Scientist: The target is a DUF1292 domain-containing protein from Erysipelotrichales: MKKLQSITMDGEEFLVIGIFTVEEKDYIALVKDKNIYLYQYQGHKDGTFEAFDIEDDDEFAAVVQEFEYIESNQLWDE

The starting design is a 78-residue minibinder: GNVVEYGEGKYDLDEDKDYYIYFKEKAAKKYQFMDLDVIENAVYATKVFEIGGLIFFEYDGSTVMIPVSDVDKIEPIN

Here is the predicted structure of the unmutated complex.
């Protein structure tokens, strides 16, 4: 149960599923066109943020696993 | 990679149809803010889609996200 906020990245609008941490790095899960996307996430004090591709395959697999664990156990914020 | 690939979900949902989403009895109180039908614990939902064990729909001008595990059934309105 979560109302989603939208963000724009490279001219494309995404809905934010949530933000989570894996091994001391933050990641953001997004949905667009019935696809789920995962990026490394860095938020800033001024309210802006940066999202980076996850280029390492082992890192990506670990991030997917944590995303699915959070989802399966309903650990997103209320 | 940034895209998480999921196969087809549990429900055969058409973006052009409206649905009633029926919550499992034990989950329904989490959603009482959504003005649920008092007898059937159901919400009227539009622009419904499912991916990654999550169901997304429009509610009160925003997109909301719920886990499939909270859902008893989804029926089209016709």
């Amino acid at each position: 149960m979560k109302k989603l906020q939208s963000i724009t990245m490279d001219g494309e609008e995404f809905l934010v599923i949530g933000i989570f941490t894996v091994e001391e790095k933050d990641y953001i899960a997004l949905v667009k066109d019935k696809n789920i996307y995962l990026y490394q996430y860095q938020g800033h004090k001024d309210g802006t943020f940066e999202a980076f591709d996850i280029e390492d395959d082992d890192e990506f697999a670990a991030v997917v696993q944590e995303f699915e664990y959070i989802e399966s156990n309903q650990l997103w914020d209320e | 990679g940034n895209v998480v690939e999921y196969g087809e979900g549990k429900y055969d949902l058409d973006e052009d149809k409206d649905y009633y989403i029926y919550f499992k009895e034990k989950a329904a109180k989490k959603y009482q803010f959504m003005d649920l039908d008092v007898i059937e614990n159901a919400v009227y939902a539009t622009k419904v889609f499912e991916i990654g064990g999550l169901i997304f729909f429009e509610y009160d001008g925003s997109t909301v996200m719920i886990p499939v595990s909270d859902v008893d059934k989804i029926e089209p309105i016709n």

How does it sit?

Colleague: Its opening loop pairs backbones with target Ile36 and Leu38, and its fifth strand with target Lys2 and Leu4. Binder Phe49, Phe56 and Met65 cover target Leu4, Ile17, Val31 and Trp76. Every structure and binding outcome here is computed, not measured.

Scientist: Is mutating the binder with Asn2Trp/Tyr59Met/Met65Val likely to strengthen binding? Asn2 hydrogen-bonds to target Asp53 and Ile54, and Met65 touches target Leu4, Ile17 and Trp76.

Colleague: No, it probably weakens it greatly. Trp2 loses both bonds and Val65 packs only against target Leu4. Either loss could matter.

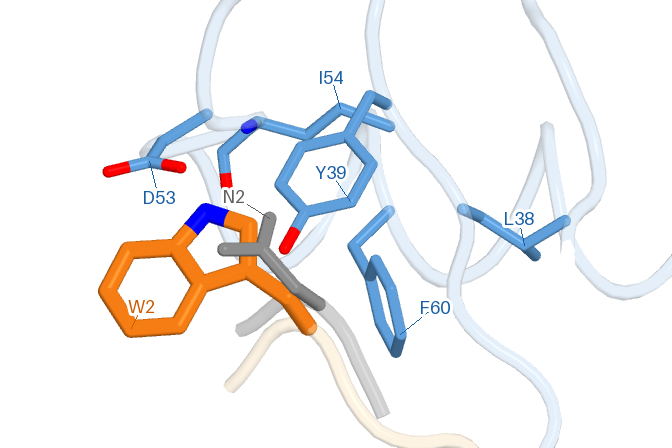
Asn2Trp beside target Asp53 and Ile54, with the old side chain gray, the new orange and target residues blue. The close-ups each come from a single predicted structure, whose polar contacts are dashed; the discussion ignores those that don't recur across predictions.

Scientist: Does Asn2Asp/Ile51Ser/Leu54Lys gain or lose affinity? Ile51, in strand three, lies against target Lys34, Asn35 and Ile36, and Leu54 against target Glu71.

Colleague: It loses predicted affinity. Asp2 drops the bond to target Asp53, plausibly through charge repulsion, and Ser51 offers less packing.

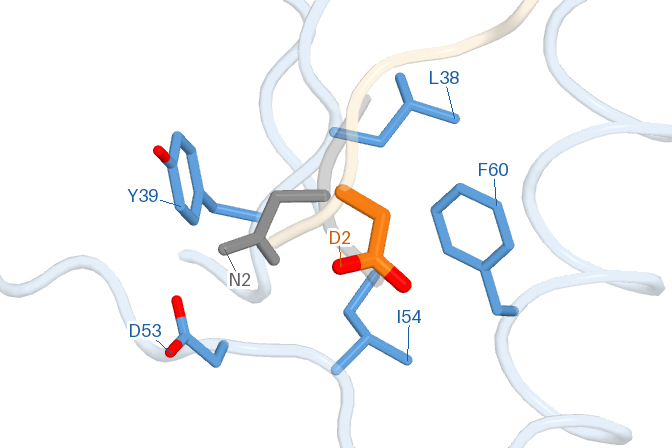
Asn2Asp near target Asp53 and Phe60.

Scientist: True or false: Ile51Gln/Phe56Val/Met65Thr binds less well. Phe56, in strand four, covers target Leu4, Ile17 and Val31.

Colleague: True, it is predicted to bind far less well. No reliable binding arrangement emerges, so blaming lost hydrophobic bulk is only an inference.

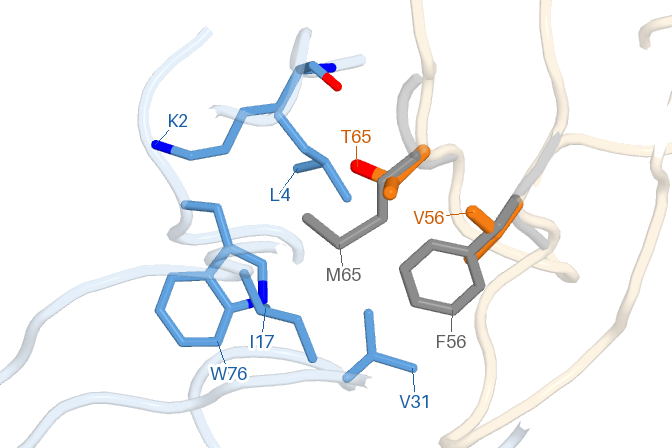
Met65Thr and Phe56Val, laid onto the earlier pose, near target Leu4, Ile17 and Trp76.

Scientist: Is Val4Thr/Ile51Val/Tyr59Phe likely to help? Val4 touches target Ile36, Leu38 and Val64, while Tyr59 has no lasting partner.

Colleague: No, it is probably neutral. Thr4 trades some packing for another hydrogen bond to target Ile36, which Val51 still touches. Similar shapes seem tolerated.

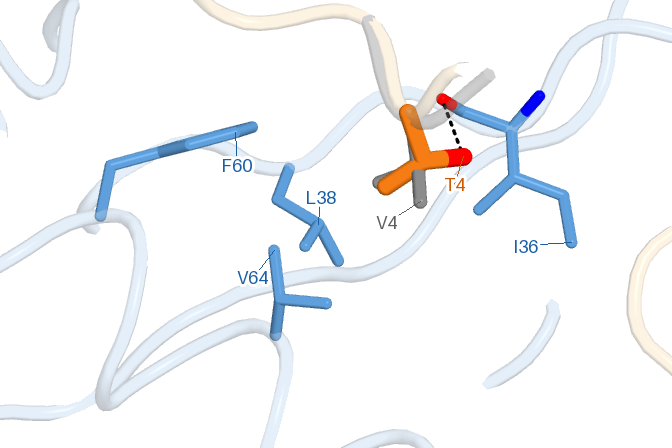
Val4Thr near target Ile36, Leu38 and Val64.

Scientist: Does Asn2Ser/Phe49Leu/Gly52Ala gain or lose affinity? Phe49 rests on target Val31 and Lys34, and loop residue Gly52 grazes target Ile36.

Colleague: Neither; predicted affinity is conserved. Ser2 still bonds to target Asp53. Leu49 loses target Val31 while Ala52 reaches target Phe67, perhaps compensating.

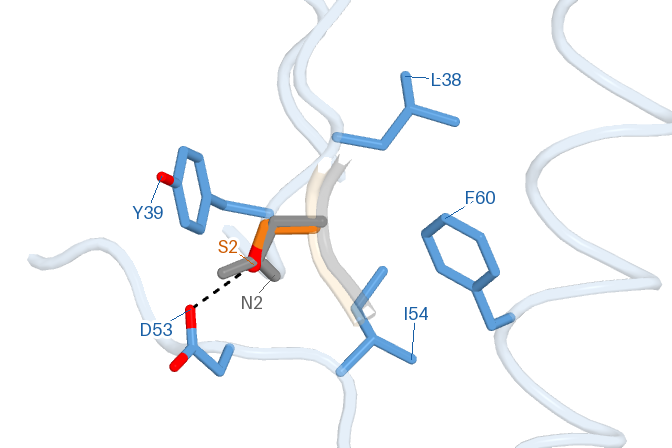
Asn2Ser near target Tyr39 and Asp53.

Scientist: True or false: Met34Glu/Pro67Ser/Ser69Lys weakens binding. Helical Met34 has no steady contact, while Pro67 and Ser69 meet target Gln74.

Colleague: False; it is predicted to bind better and becomes the best design so far. Lys69 hydrogen-bonds to the backbone of target Ser72, and binder Tyr31 pairs with target Met1. Lysine's reach may help, though its effect is not isolated.

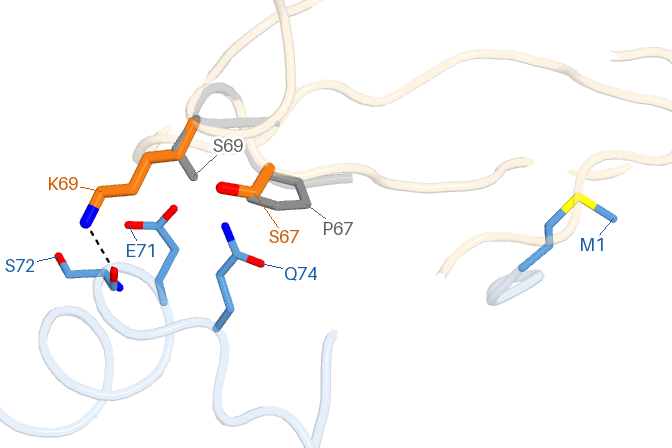
Ser69Lys and Pro67Ser near target Ser72 and Gln74.

Scientist: Building on that, is Phe56Lys/Val64Gln/Ser67Tyr likely to strengthen binding? Phe56 covers the hydrophobic patch, Val64 touches target Met1 and Lys3, and Ser67 target Gln74.

Colleague: No, it probably weakens it severely. The binder cannot be placed with confidence, perhaps because burying lysine's charge in that patch is costly.

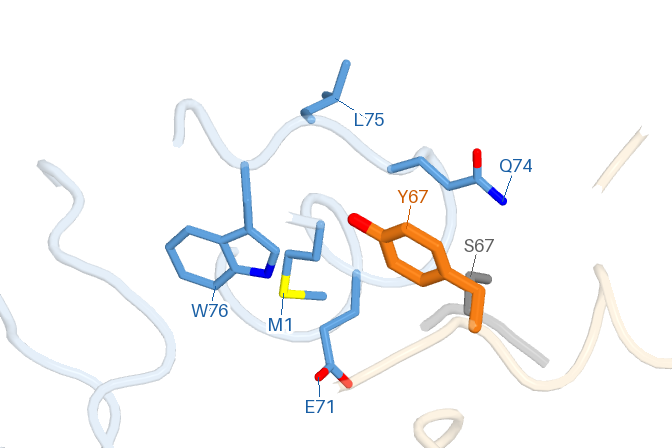
Ser67Tyr near target Gln74 and Trp76.

Scientist: Does Asn2Leu/Glu15Asp/Met65Leu gain or lose affinity? Asn2 bonds to target Leu38 and Ile54, loop residue Glu15 salt-bridges target Lys34, and Met65 reaches target Trp76.

Colleague: It loses modelled affinity. Asp15 keeps the bridge, so likelier causes are Leu2 losing both hydrogen bonds and Leu65 falling short of target Trp76.

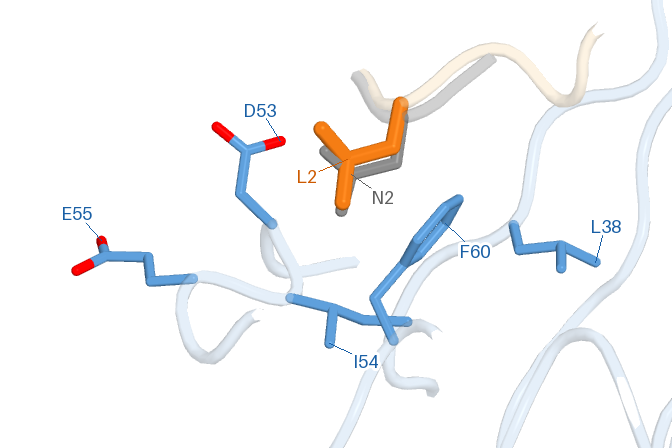
Asn2Leu near target Leu38, Ile54 and Phe60.

Scientist: True or false: Phe33Lys/Gly52Ala/Ile66Val binds less well. Helical Phe33 touches target Met1, while Gly52 and Ile66 make little contact.

Colleague: False; predicted binding improves, and this variant is carried forward. Ala52 meets target Ile36 and Phe67, and Val66 touches target Met1 as Lys33 lets go. The added methyl may fill a hydrophobic gap, though it also appears in an earlier neutral variant.

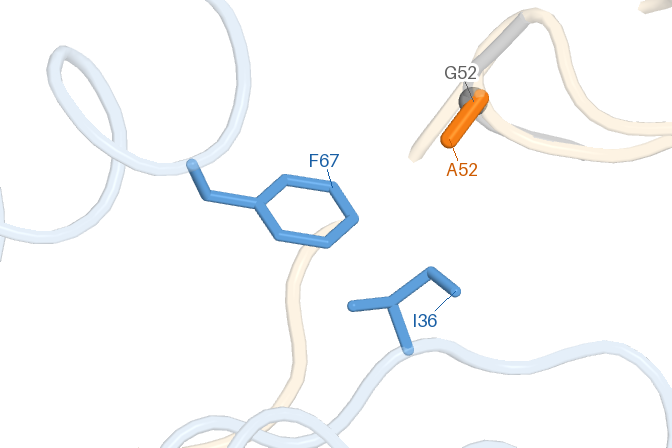
Gly52Ala near target Ile36 and Phe67.

Scientist: Is Glu15Gln/Val66Thr/Asp70Gln likely to help? These residues contact target Lys34, Met1 and Gln74, respectively.

Colleague: No, it probably weakens binding. Gln70 keeps its hydrogen bond, but the salt bridge goes, and binder Thr66 and Glu34 leave target Met1. Those losses may add up.

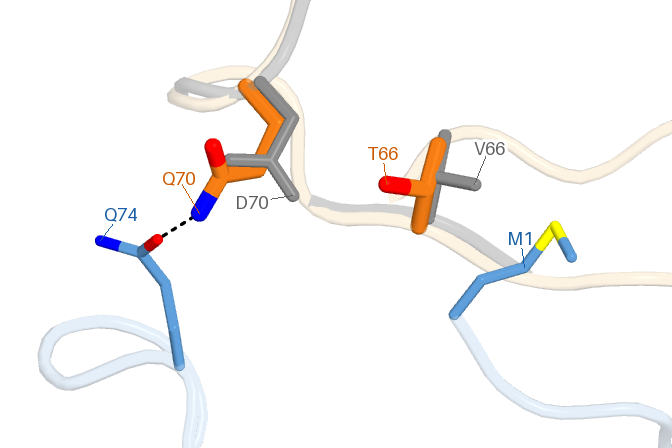
Asp70Gln and Val66Thr near target Met1 and Gln74.

Scientist: Does Ile51Val/Phe56Leu/Asp70Asn gain or lose affinity? Ile51 touches target Asn35 and Ile36, Phe56 the hydrophobic patch, and Asp70 target Gln74.

Colleague: Neither; computed affinity holds, and the mutations are not kept. Leu56 misses target Ile17 but retains target Leu4 and Val31, which may suffice. Asn70 preserves its hydrogen bond.

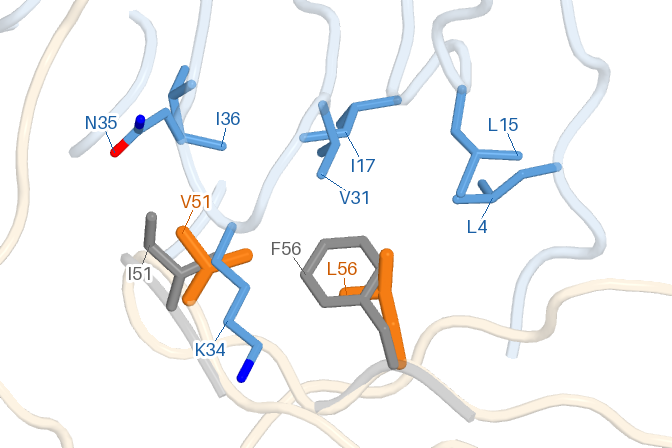
Phe56Leu and Ile51Val near target Leu4, Val31 and Ile36.

Scientist: True or false: Glu15Arg/Glu34His/Lys69Ser weakens binding. Glu15 pairs with target Lys34, while Glu34 and Lys69 bond to the backbones of target Met1 and Ser72.

Colleague: True, weaker binding is expected. All three interactions disappear, and a bond from Ser69 to target Gln74 apparently cannot compensate.

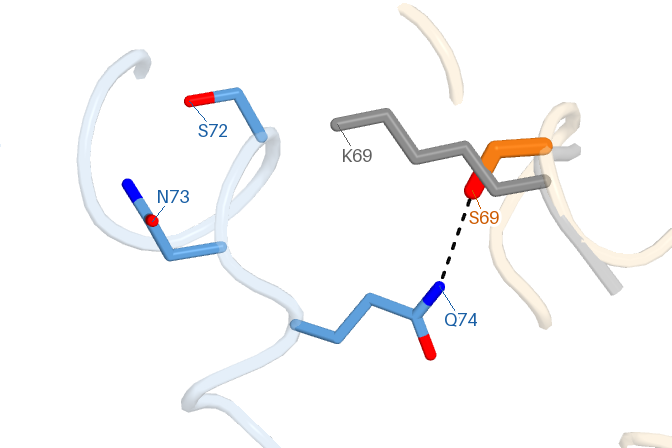
Lys69Ser near target Ser72 and Gln74.

Scientist: Is Glu15Lys/Val64Ser/Met65Arg likely to strengthen binding? Glu15 holds that salt bridge, Val64 touches target Met1, and Met65 lies against target Leu4, Ile17 and Trp76.

Colleague: No, it probably weakens it. Arg65 keeps the packing and bonds to the backbone of target Ile17, but its charge may suit those nonpolar surroundings poorly. Lys15 also loses the bridge.

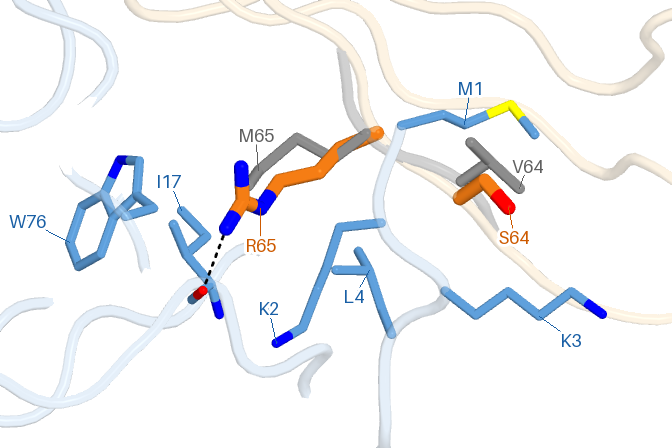
Met65Arg and Val64Ser near target Met1, Ile17 and Trp76.

Scientist: Does Val3Thr/Phe49Tyr/Phe56Trp gain or lose affinity? Val3 touches target Asn35 and Tyr37, and both phenylalanines meet target Val31.

Colleague: It loses a great deal of predicted affinity. Thr3 and Trp56 keep their partners, while Tyr49 loses target Val31. Crowding is possible, but the contacts do not fully explain the drop.

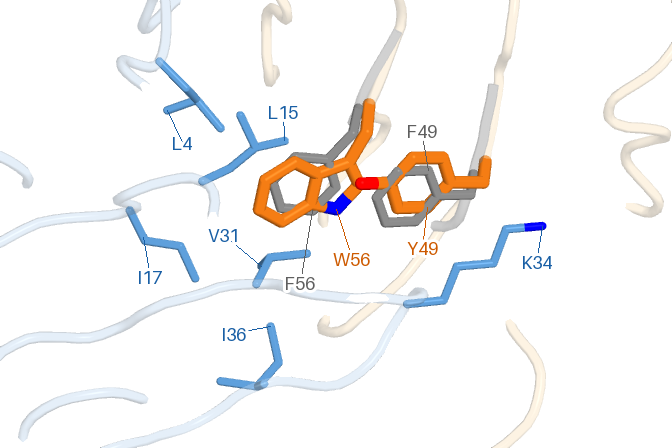
Phe56Trp and Phe49Tyr near target Ile17, Val31 and Lys34.

Scientist: True or false: Val4Phe/Phe49Gln/Ser67Met binds less well. Val4 sits among target Ile36, Leu38 and Val64, Phe49 on target Val31, and Ser67 on target Gln74.

Colleague: True, far less well in the prediction. Phe4 reaches target Phe67 and Glu68, but seemingly displaces binder Tyr6, which loses its hydrogen bond there. Gln49 also gives up hydrophobic packing.

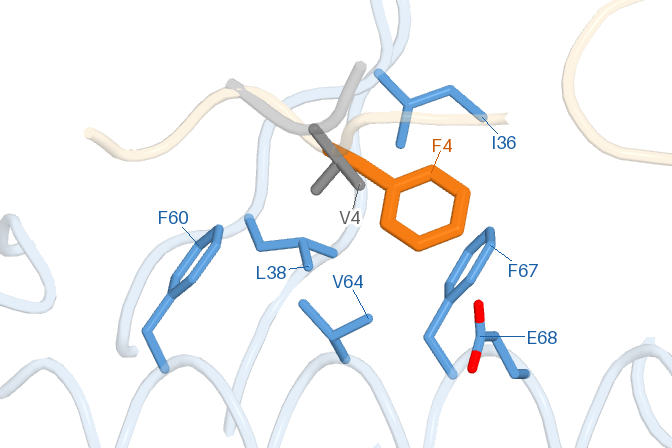
Val4Phe near target Val64, Phe67 and Glu68.

Scientist: Is Val3Ile/Val4Arg/Gly53Asn likely to help? The valines lie along the target strand from Asn35 to Leu38, and Gly53 skims target Glu71.

Colleague: No, it probably weakens binding. Arg4 gains a salt bridge to target Glu68 but stops packing against target Ile36 and Leu38, apparently a poor trade.

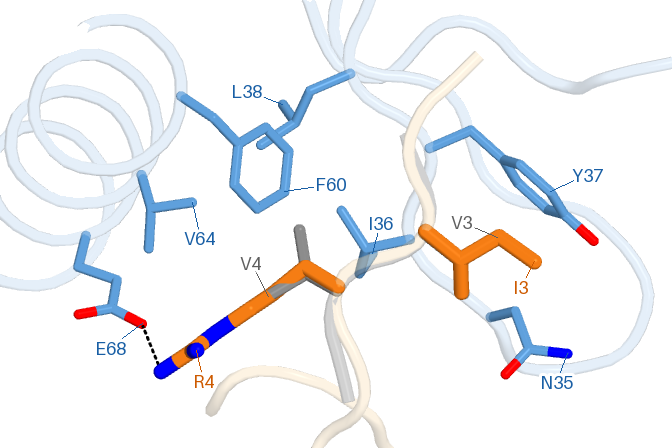
Val4Arg and Val3Ile near target Ile36, Tyr37 and Glu68.

Scientist: Does Phe49Arg/Tyr59Met/Ser67Arg gain or lose affinity? These residues touch target Val31, Lys3 and Gln74, respectively.

Colleague: Predicted affinity falls sharply. Arg67 bonds to target Ser72, but Arg49 leaves target Val31 and Lys34, and that lost cover may outweigh the new bond.

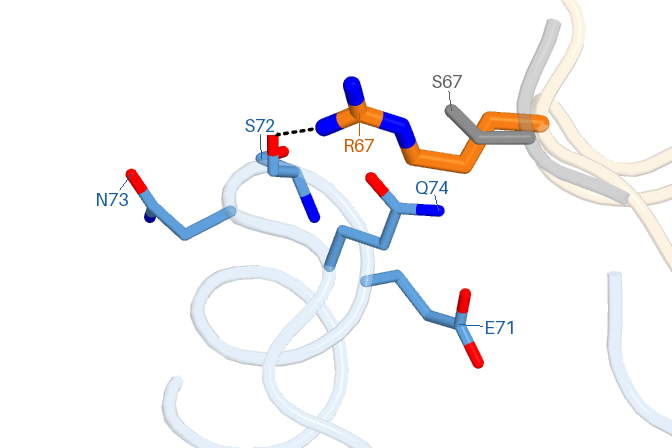
Ser67Arg near target Ser72 and Gln74.

Scientist: True or false: Ile51Val/Tyr59Asn/Asp70Asn binds less well than the best design so far. Ile51 meets target Asn35 and Ile36, Tyr59 target Lys3, and Asp70 target Gln74.

Colleague: False; it is predicted to bind better and is kept. Val51 touches target Lys34 and Ile36, Asn70 keeps its bond, and Asn59 has no steady partner. The same Val51 and Asn70 are neutral alongside Phe56Leu, suggesting that Asn59 or retaining Phe56 matters. The contacts do not explain the gain, which comes despite losing binder Glu15's salt bridge.

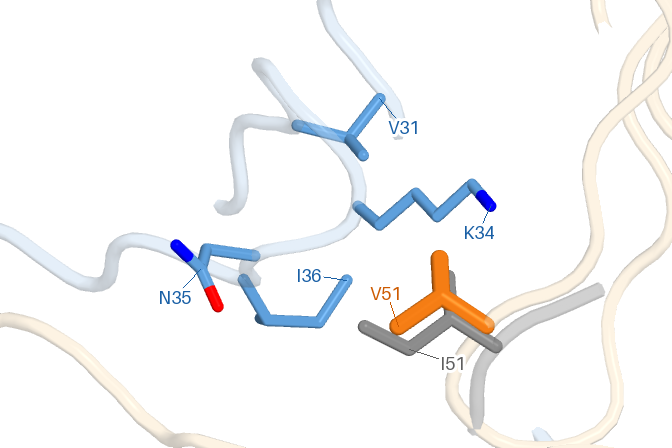
Ile51Val near target Lys34 and Ile36.

Scientist: Is Val3Ala/Glu34Gln/Gly53Ala likely to strengthen binding? Val3 touches target Asn35 and Tyr37, Glu34 rests on target Met1, and Gly53 grazes target Glu71.

Colleague: No, it probably weakens it greatly. Ala3 loses target Asn35 and Gln34 scarcely reaches target Met1. The binder's loop may also need glycine's flexibility at position 53.

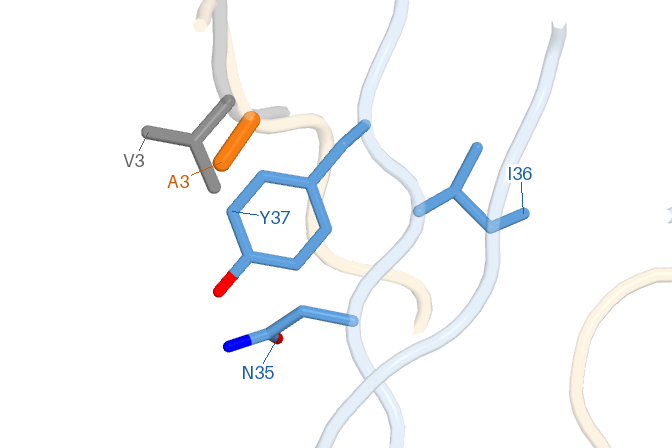
Val3Ala near target Asn35 and Tyr37.

Scientist: Which design is best overall?

Colleague: The one carrying Phe33Lys/Met34Glu/Ile51Val/Gly52Ala/Tyr59Asn/Ile66Val/Pro67Ser/Ser69Lys/Asp70Asn. Its interface is confidently modelled, and it is predicted to bind far better than the start: GNVVEYGEGKYDLDEDKDYYIYFKEKAAKKYQKEDLDVIENAVYATKVFEVAGLIFFENDGSTVMVSVKNVDKIEPIN

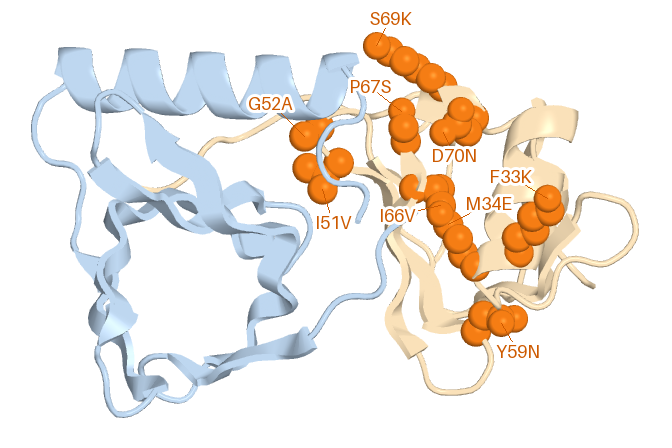
The final complex, with the target pale blue, the binder pale orange and side chains changed from the start as orange spheres.

Scientist: What does this target want from a binder?

Colleague: The mutations come in groups, so individual preferences are inferences. The predictions favor a hydrophobic center of binder Phe49, Phe56 and Met65 over target Leu4, Ile17, Val31 and Trp76, with leucine tolerable at 49 or 56. In the binder's opening loop, they favor a small, neutral hydrogen-bonding residue at 2 and valine-sized residues at 3 and 4. Around the edge, they favor binder Val51 and Ala52 against target Ile36, Glu34 and Val66 by target Met1, Lys69 reaching target Ser72, and a hydrogen bond from position 70 to target Gln74.

They disfavor variants that put charge or extra bulk at binder positions 4, 49 or 56, shorten or charge Met65, or replace Gly53. Here, a new polar contact seldom appears to repay disturbed hydrophobic packing.